User: An asparagine on a short helix of my target, 3-hydroxydecanoyl-[acyl carrier protein] dehydratase from Bacteroidota, sits where CDR1 and CDR3 of a nanobody meet. How is the interface built around it?

Target: MHTNKESIENLLPHRSPFLFVDEILSVTEDEIIGYKTFGEECSWLSGIFPEHNIIPGTILIESLAQCGGAGMRLLKDTNGLFGLASIESATFLKAATFHTPIKYVIKNIRLSDKLVKQSGIAFINDEALLEATWVCVRIS

Starting nanobody: EVQLVESGGGLVQPGRSLTLSCAASGFTVSTNLLGWYRQAPGKQRELVAAIGKSGILYADSVKGRFTISRDNAKNSIYLQMNSLRPEDTALYYCAAFLKGEIDKYWGQGTQVTVSS

Structure prediction before any mutation:
Amino acid sequence: MHTNKESIENLLPHRSPFLFVDEILSVTEDEIIGYKTFGEECSWLSGIFPEHNIIPGTILIESLAQCGGAGMRLLKDTNGLFGLASIESATFLKAATFHTPIKYVIKNIRLSDKLVKQSGIAFINDEALLEATWVCVRIS
Amino acid sequence: EVQLVESGGGLVQPGRSLTLSCAASGFTVSTNLLGWYRQAPGKQRELVAAIGKSGILYADSVKGRFTISRDNAKNSIYLQMNSLRPEDTALYYCAAFLKGEIDKYWGQGTQVTVSS
């Protein structure tokens, strides 16, 4: 069972054109699984490499962090806005393309009232394309 | 004013069933995300199930035994709890995630006790 994009807007303050999570498939204390397919609604991103059908790597990190944030909102009894405070590591293994589903598998490292630390792997066709570790902090 | 009122808790024997209800006011359940959470003594509050406009999510520990549902006419959500186990004993809360709002809304909770 899945939450769809309309339910993601209940979990995150982000809106089109800067909402990069389509679904949350699974949420546990240790793991969040979600999806994004970058389609026509994200066509403005093609400007990084015109005619090459490639999603910017920094947008993929934002997408991964948004997925982790949506899952955190389901898990934690916390309120407020969280913003990305640091990217501790990021390794880009493969290019991501438009119109292909990207799966996010996210591990919760530290979840507290004021700080969320997570790591995650993005997959395209079951192959890892990005690994990252990041920290979000409450800003409101 | 947003309010969530849970009801239907009680003392039941293992293997039996209960239905919890959450009546909402101040917003429309059919266009928002709501969920059931539970808190056992000495533990943190945990997600049990969530229902959005078209999607449903269950915790692994309750899949196949619990069913979340919605009645738009009564502006309510429900949790059908079947095959109850002693580890399901907890204070059960309804929560709402309203679009455009940062904070969750919570009910006061309804107690479910499963013991032989």
């Amino acid at each position: 069972m899945h939450t769809n994009k309309e339910s993601i807007e209940n979990l995150l303050p982000h809106r089109s054109p800067f909402l990069f999570v389509d679904e949350i498939l699974s949420v546990t204390e240790d793991e969040i699984i979600g999806y994004k397919t970058f389609g026509e609604e994200c066509s403005w991103l093609s400007g990084i490499f015109p005619e090459h059908n490639i999603i910017p790597g920094t947008i993929l990190i934002e997408s991964l962090a948004q997925c982790g944030g949506a899952g955190m909102r389901l898990l934690k009894d916390t309120n407020g806005l969280f913003g990305l405070a640091s990217i501790e590591s990021a390794t880009f293994l493969k290019a991501a393309t438009f119109h292909t589903p990207i799966k996010y598998v996210i591990k919760n490292i530290r979840l507290s009232d004021k700080l969320v630390k997570q790591s995650g792997i993005a997959f395209i066709n079951d192959e890892a394309l990005l690994e990252a570790t990041w920290v979000c902090v409450r800003i409101s | 004013e947003v309010q969530l009122v849970e009801s239907g808790g009680g003392l039941v024997q293992p293997g039996r069933s209960l239905t919890l209800s959450c009546a909402a006011s101040g917003f429309t359940v059919s266009t928002n995300l709501l969920g059931w959470y539970r808190q056992a003594p000495g533990k943190q509050r945990e997600l049990v199930a969530a229902i959005g406009k078209s999607g449903i999510l269950y915790a692994d520990s309750v899949k196949g035994r619990f069913t979340i549902s919605r009645d738009n006419a009564k502006n309510s959500i429900y949790l059908q709890m079947n095959s109850l186990r002693p580890e399901d004993t907890a204070l059960y809360y309804c929560a709402a995630f309203l679009k455009g709002e940062i904070d969750k809304y919570w009910g006061q909770g309804t107690q479910v006790t499963v013991s032989s």

Expert: All structures and outcomes here are computed predictions, so real binding may differ. Numbering runs sequentially along each chain, without an antibody scheme.

That asparagine, target Asn10, hydrogen bonds to binder Asn32 and the backbone of binder Phe97. Binder Leu33 and Phe97 cover it and the neighbouring Leu11. CDR2 lies along the target's N-terminus, where binder Lys53 pairs with target Glu6, while CDR3 and the framework meet the target's helix end and loop from Arg73 to Leu81. Each variant is compared with the parent, the best design so far.

User: What does p.Gly55Ala do to the binder?

Expert: Gly55, in CDR2, only grazes target His2. With alanine, predicted affinity decreases. The new residue brushes target Met1, His2 and Asn4 without settling against them, so it may cost glycine's flexibility and give little packing in return.

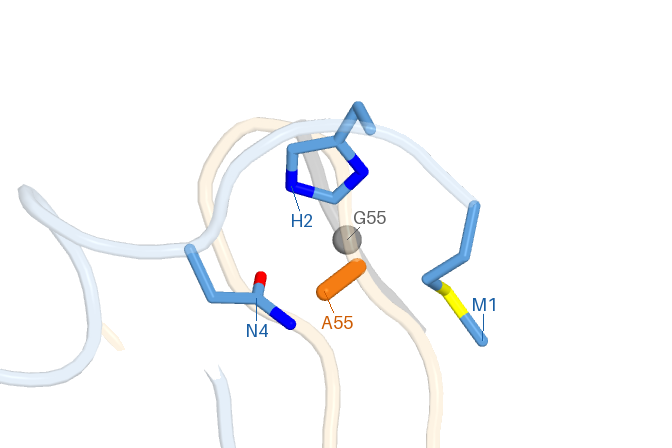
The p.Gly55Ala site, with the old residue in gray, the new side chain in orange and target Met1, His2 and Asn4 in blue. Throughout, dashed lines are the polar contacts of just the one model drawn; some don't hold up in repeat predictions, and the text doesn't count them.

User: And p.Gly100Phe?

Expert: This CDR3 glycine has marginal contact with target Arg15. Predicted binding is essentially unchanged. Phenylalanine makes the same faint contact, which suggests that the ring finds no surface to cover.

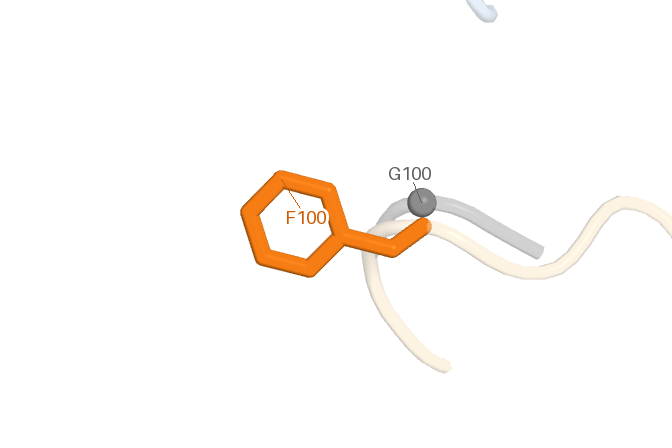
The p.Gly100Phe site, with no target residue near enough to be drawn.

User: What about p.Phe97Leu?

Expert: Phe97, in CDR3, rests against target Asn10, Leu11, Arg73 and Leu74. The variant comes out about level with the parent in the prediction. Leucine gives up that packing but keeps the backbone hydrogen bond to Asn10. Among other shifts, binder Leu47 now meets target Leu74, which may offset the loss.

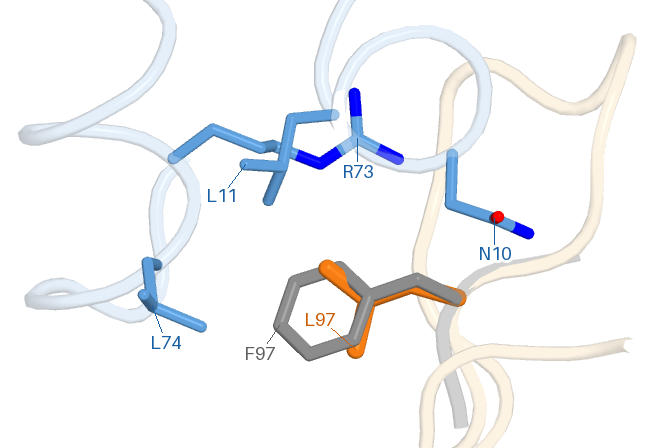
A view of p.Phe97Leu with target Asn10, Leu11, Arg73 and Leu74.

User: How does p.Leu57Thr fare?

Expert: Leu57, in CDR2, skims target Met1, Leu25, Ser26, Val27 and Leu74. Predicted affinity stays about the same. Threonine keeps only a light touch on Val27, and binder Leu47 again meets target Leu74. The old contacts are probably too loose in this parent to be missed.

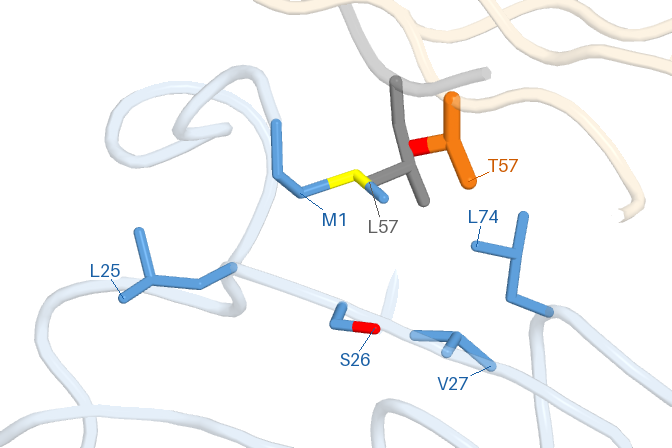
The p.Leu57Thr site beside target Met1, Leu25, Ser26, Val27 and Leu74.

User: What happens with p.Gly52His?

Expert: Gly52, also in CDR2, just reaches target Ser7. The substitution is predicted to diminish binding. Histidine lies against target Glu6 and Ser7, and other contacts appear, but binder Phe97 loses its packing with target Leu74. A bulky ring here may shift how the nanobody sits on the helix.

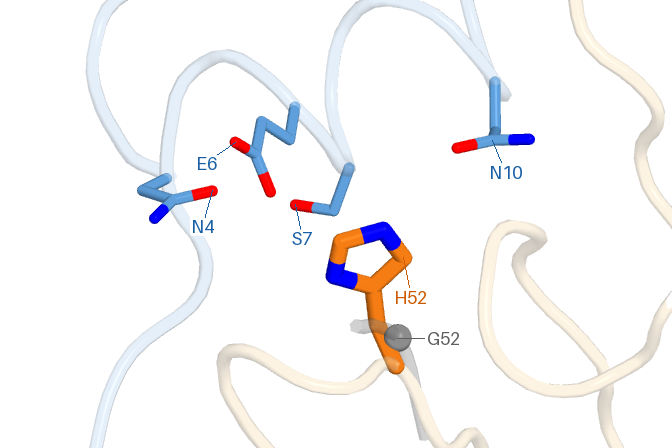
A view of p.Gly52His with target Asn4, Glu6, Ser7 and Asn10.

User: And p.Lys99His?

Expert: Lys99, in CDR3, lies along target Glu9 and Asn10. Predicted binding is about unchanged. Histidine packs against Glu9 and hydrogen bonds to it, while binder Tyr37 gains packing with target Leu74. Another sizeable polar side chain can apparently serve beside this acidic residue.

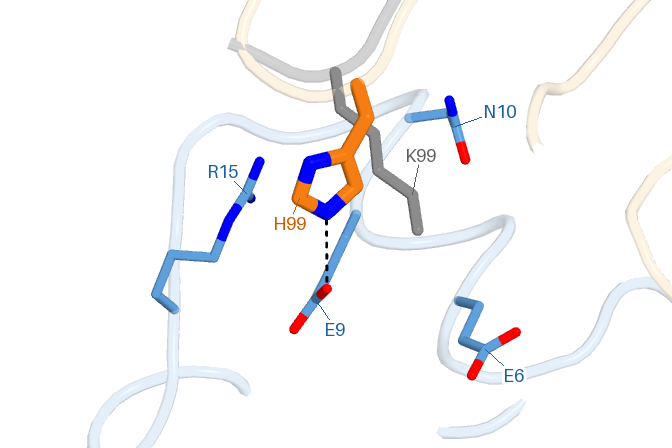
The p.Lys99His site with target Glu6, Glu9, Asn10 and Arg15.

User: What does p.Leu98Phe do?

Expert: Leu98, in CDR3, makes only glancing contact with target Asn10. Predicted affinity decreases sharply. The complex has no reliable modelled arrangement, so there are no new contacts to interpret. One possibility is that leucine supports the shape of CDR3 in a way the ring cannot.

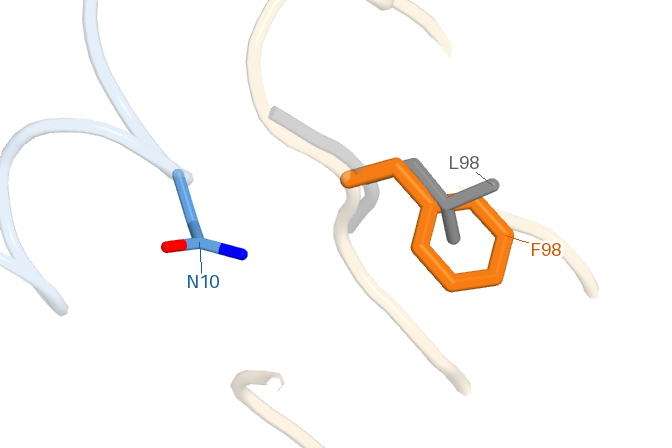
A view of p.Leu98Phe near target Asn10.

User: How about p.Gly55Leu?

Expert: The parent is still the starting design, with Gly55 grazing target His2. This variant comes out ahead in the prediction and becomes the parent. Leucine packs against target Ser7, and binder Lys53 gains a backbone hydrogen bond to that serine, although binder Trp106 loses its contacts with target Asp77. Leucine plausibly reaches a surface that alanine is too short to use, repaying the lost flexibility.

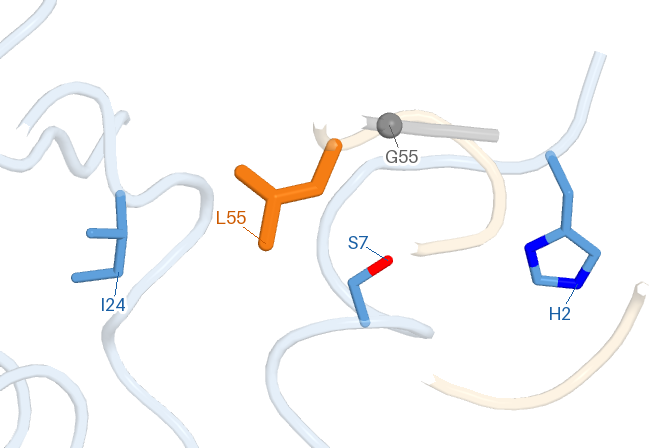
The p.Gly55Leu site with target His2, Ser7 and Ile24.

User: What follows from p.Ile102Thr?

Expert: In this parent, Ile102 of CDR3 touches target Gly80 and makes a backbone hydrogen bond to target Arg73. Threonine is expected to enhance affinity, and it is carried forward with Leu55. It trades the Arg73 bond for a backbone-to-backbone bond with Gly80 and packs against Gly80 and Leu81. Binder Asp103 also bonds to the Gly80 backbone, and binder Ser54 gains contacts with target Thr3 and Asn4. The smaller, more polar side chain may let CDR3 fit the target loop more closely.

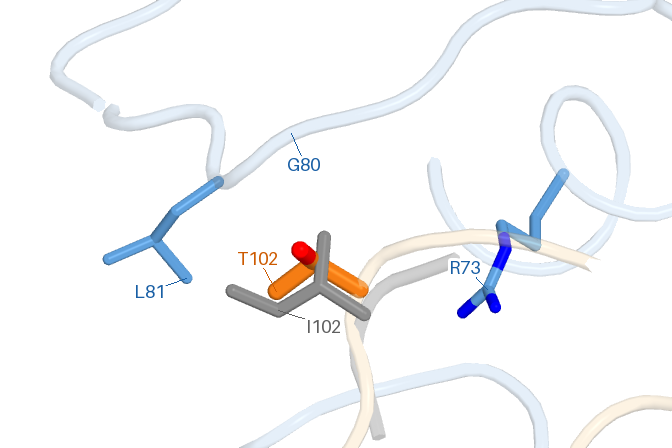
A view of p.Ile102Thr with target Arg73, Gly80 and Leu81.

User: And p.Ala50Met?

Expert: Ala50, at the start of CDR2, lightly touches target Leu74. Predicted binding is greatly reduced. Methionine now presses on Leu74, but binder Phe97 loses that contact, and binder Thr102 switches its backbone bond from target Gly80 back to Arg73. The long side chain probably crowds the space around Leu74 and displaces CDR3.

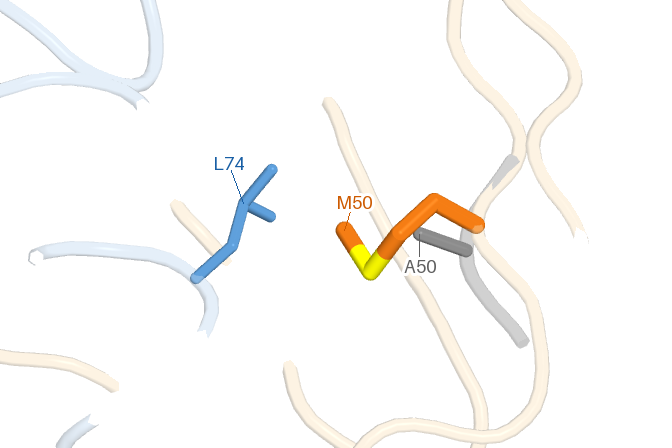
The p.Ala50Met site beside target Leu74.

User: What about p.Lys99Ala?

Expert: In the current parent, Lys99 lies along target Glu9 and Asn10 and forms a salt bridge with Glu9. The variant comes out far behind in the prediction. Alanine scarcely reaches target Glu9, Asn10 and Arg15. Since histidine is tolerated in the earlier parent, the likely need is for enough length and polarity to engage this helix, which need not mean lysine itself.

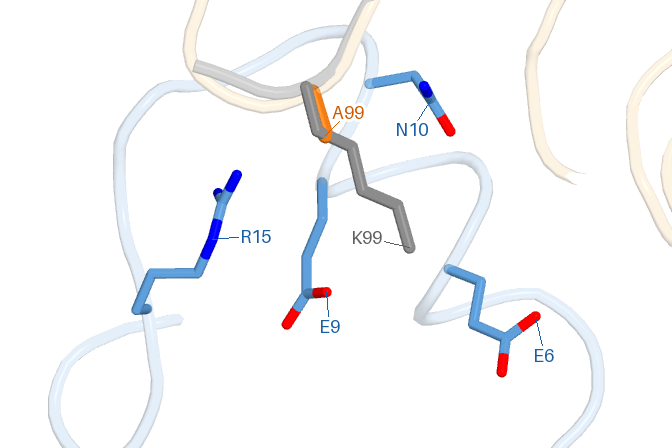
A view of p.Lys99Ala with target Glu6, Glu9, Asn10 and Arg15.

User: How does p.Leu33Phe compare?

Expert: Leu33, in CDR1, covers target Asn10 and Leu11. The substitution is expected to reduce affinity. The ring keeps both and adds target Ser7 and Leu74, but binder Ser54, Leu55 and Leu57 lose their packing with target Asn4, Ser7 and Ile24, respectively. Extra bulk in the middle seems to push CDR2 away.

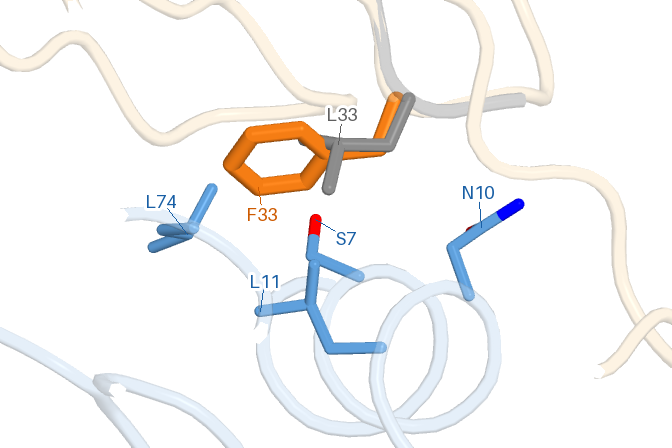
The p.Leu33Phe site with target Ser7, Asn10, Leu11 and Leu74.

User: And p.Asp103Ser?

Expert: Asp103, in CDR3, rests on target Asn79 and hydrogen bonds to the backbone of target Gly80. Predicted affinity holds roughly steady. Serine keeps the Asn79 contact without the bond, and binder Thr102 loses its packing with target Leu81. Those interactions may add little, as can happen when water readily replaces a hydrogen bonding partner. The parent keeps aspartate.

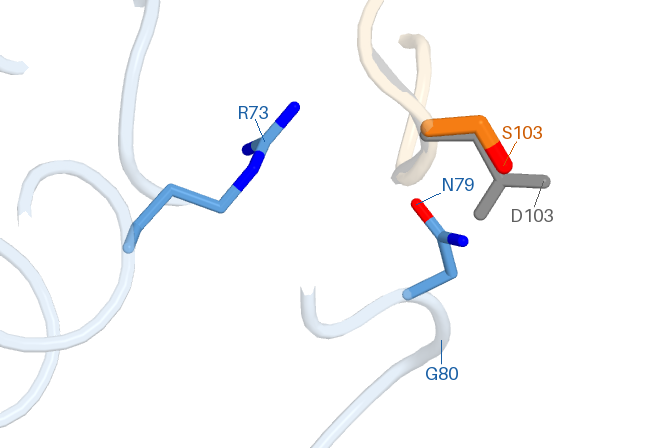
A view of p.Asp103Ser with target Arg73, Asn79 and Gly80.

User: What does p.Leu98Tyr do?

Expert: Leu98 still only brushes target Asn10. Tyrosine is predicted to diminish binding severely, and again the nanobody cannot be placed with confidence. Contacts do not explain this, but similar results for two aromatic rings suggest that the loop's shape cannot accommodate them.

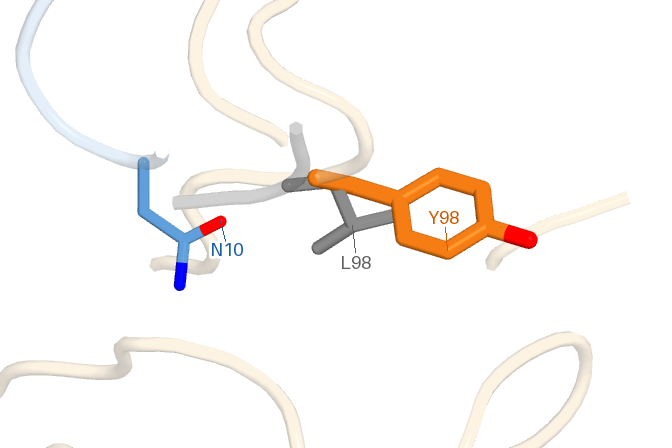
The p.Leu98Tyr site near target Asn10.

User: What about p.Ser54Gly?

Expert: Ser54, in CDR2, hydrogen bonds to the backbone of target Thr3 and sits against target Asn4. Predicted binding is improved, and this variant becomes the parent. Glycine retains only faint contact with Asn4. Binder Leu57 shifts its packing from target Ile24 to Val27, and binder Lys99 loses its salt bridge with target Glu9. The contacts offer no clear reason for the gain, though glycine may let the CDR2 turn adopt a less strained shape.

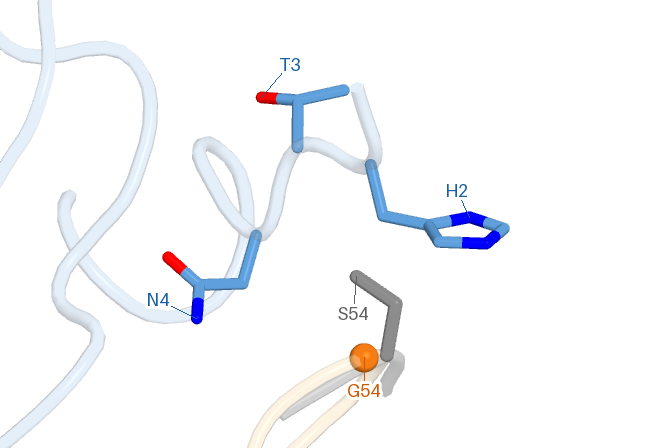
A view of p.Ser54Gly with target His2, Thr3 and Asn4.

User: And p.Phe97Tyr?

Expert: Phe97 still lies against target Asn10, Leu11, Arg73 and Leu74, with its backbone bonded to Asn10. Predicted binding is effectively unchanged, so phenylalanine stays. Tyrosine reproduces those contacts, and its hydroxyl appears to find no partner on the target.

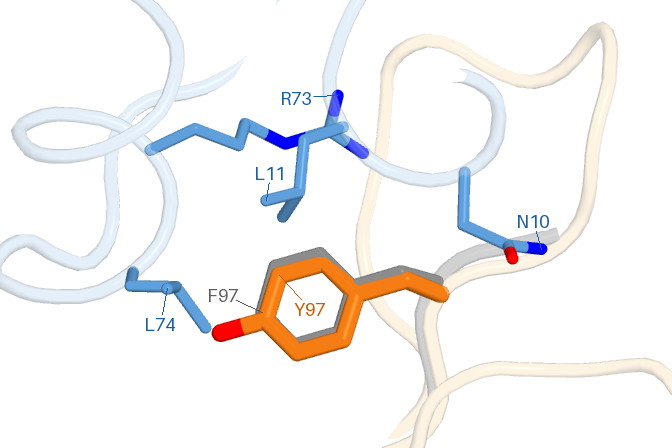
The p.Phe97Tyr site with target Asn10, Leu11, Arg73 and Leu74.

User: Which design ranks highest overall?

Expert: The one combining p.Ser54Gly, p.Gly55Leu and p.Ile102Thr. It comes out far ahead of the start in the prediction, with a confidently modelled interface.

Final nanobody: EVQLVESGGGLVQPGRSLTLSCAASGFTVSTNLLGWYRQAPGKQRELVAAIGKGLILYADSVKGRFTISRDNAKNSIYLQMNSLRPEDTALYYCAAFLKGETDKYWGQGTQVTVSS

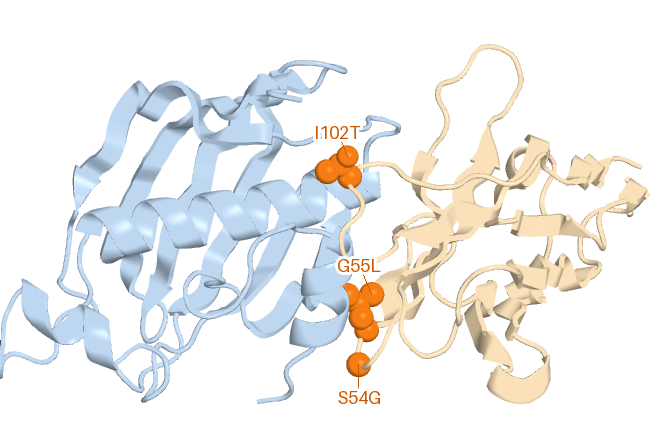
The whole final complex, with the target in pale blue, the binder in pale orange and the side chains that differ from the start as orange spheres.

User: What does this target want from a binder?

Expert: The predictions favor a close, uncrowded fit around target Asn10, Leu11 and Leu74. Binder Asn32 and the backbone at position 97 supply hydrogen bonds, while Leu33 provides hydrophobic cover. Phenylalanine, tyrosine and leucine all serve at 97. Binder position 99 needs a polar side chain long enough to reach the acidic helix face, and in the final design both Lys99 and Lys53 form salt bridges with target Glu6.

In CDR2, the predictions prefer glycine at 54 and leucine at 55, which reaches target Asn4 and Ser7. The target loop from Lys76 to Leu81 is held largely through its backbone, by binder Thr102, Asp103 and Lys104, although serine also serves at 103. Framework Arg45 and Trp106 engage target Asp77, and framework Tyr37 bonds to the backbone of target Leu74, but no variant tests these three directly.

The predictions disfavor added bulk at binder positions 33, 50 and 52, even where it makes new contacts. They also disfavor alanine at 55 or 99, and aromatic rings at 98, where leucine is best kept despite hardly touching the target.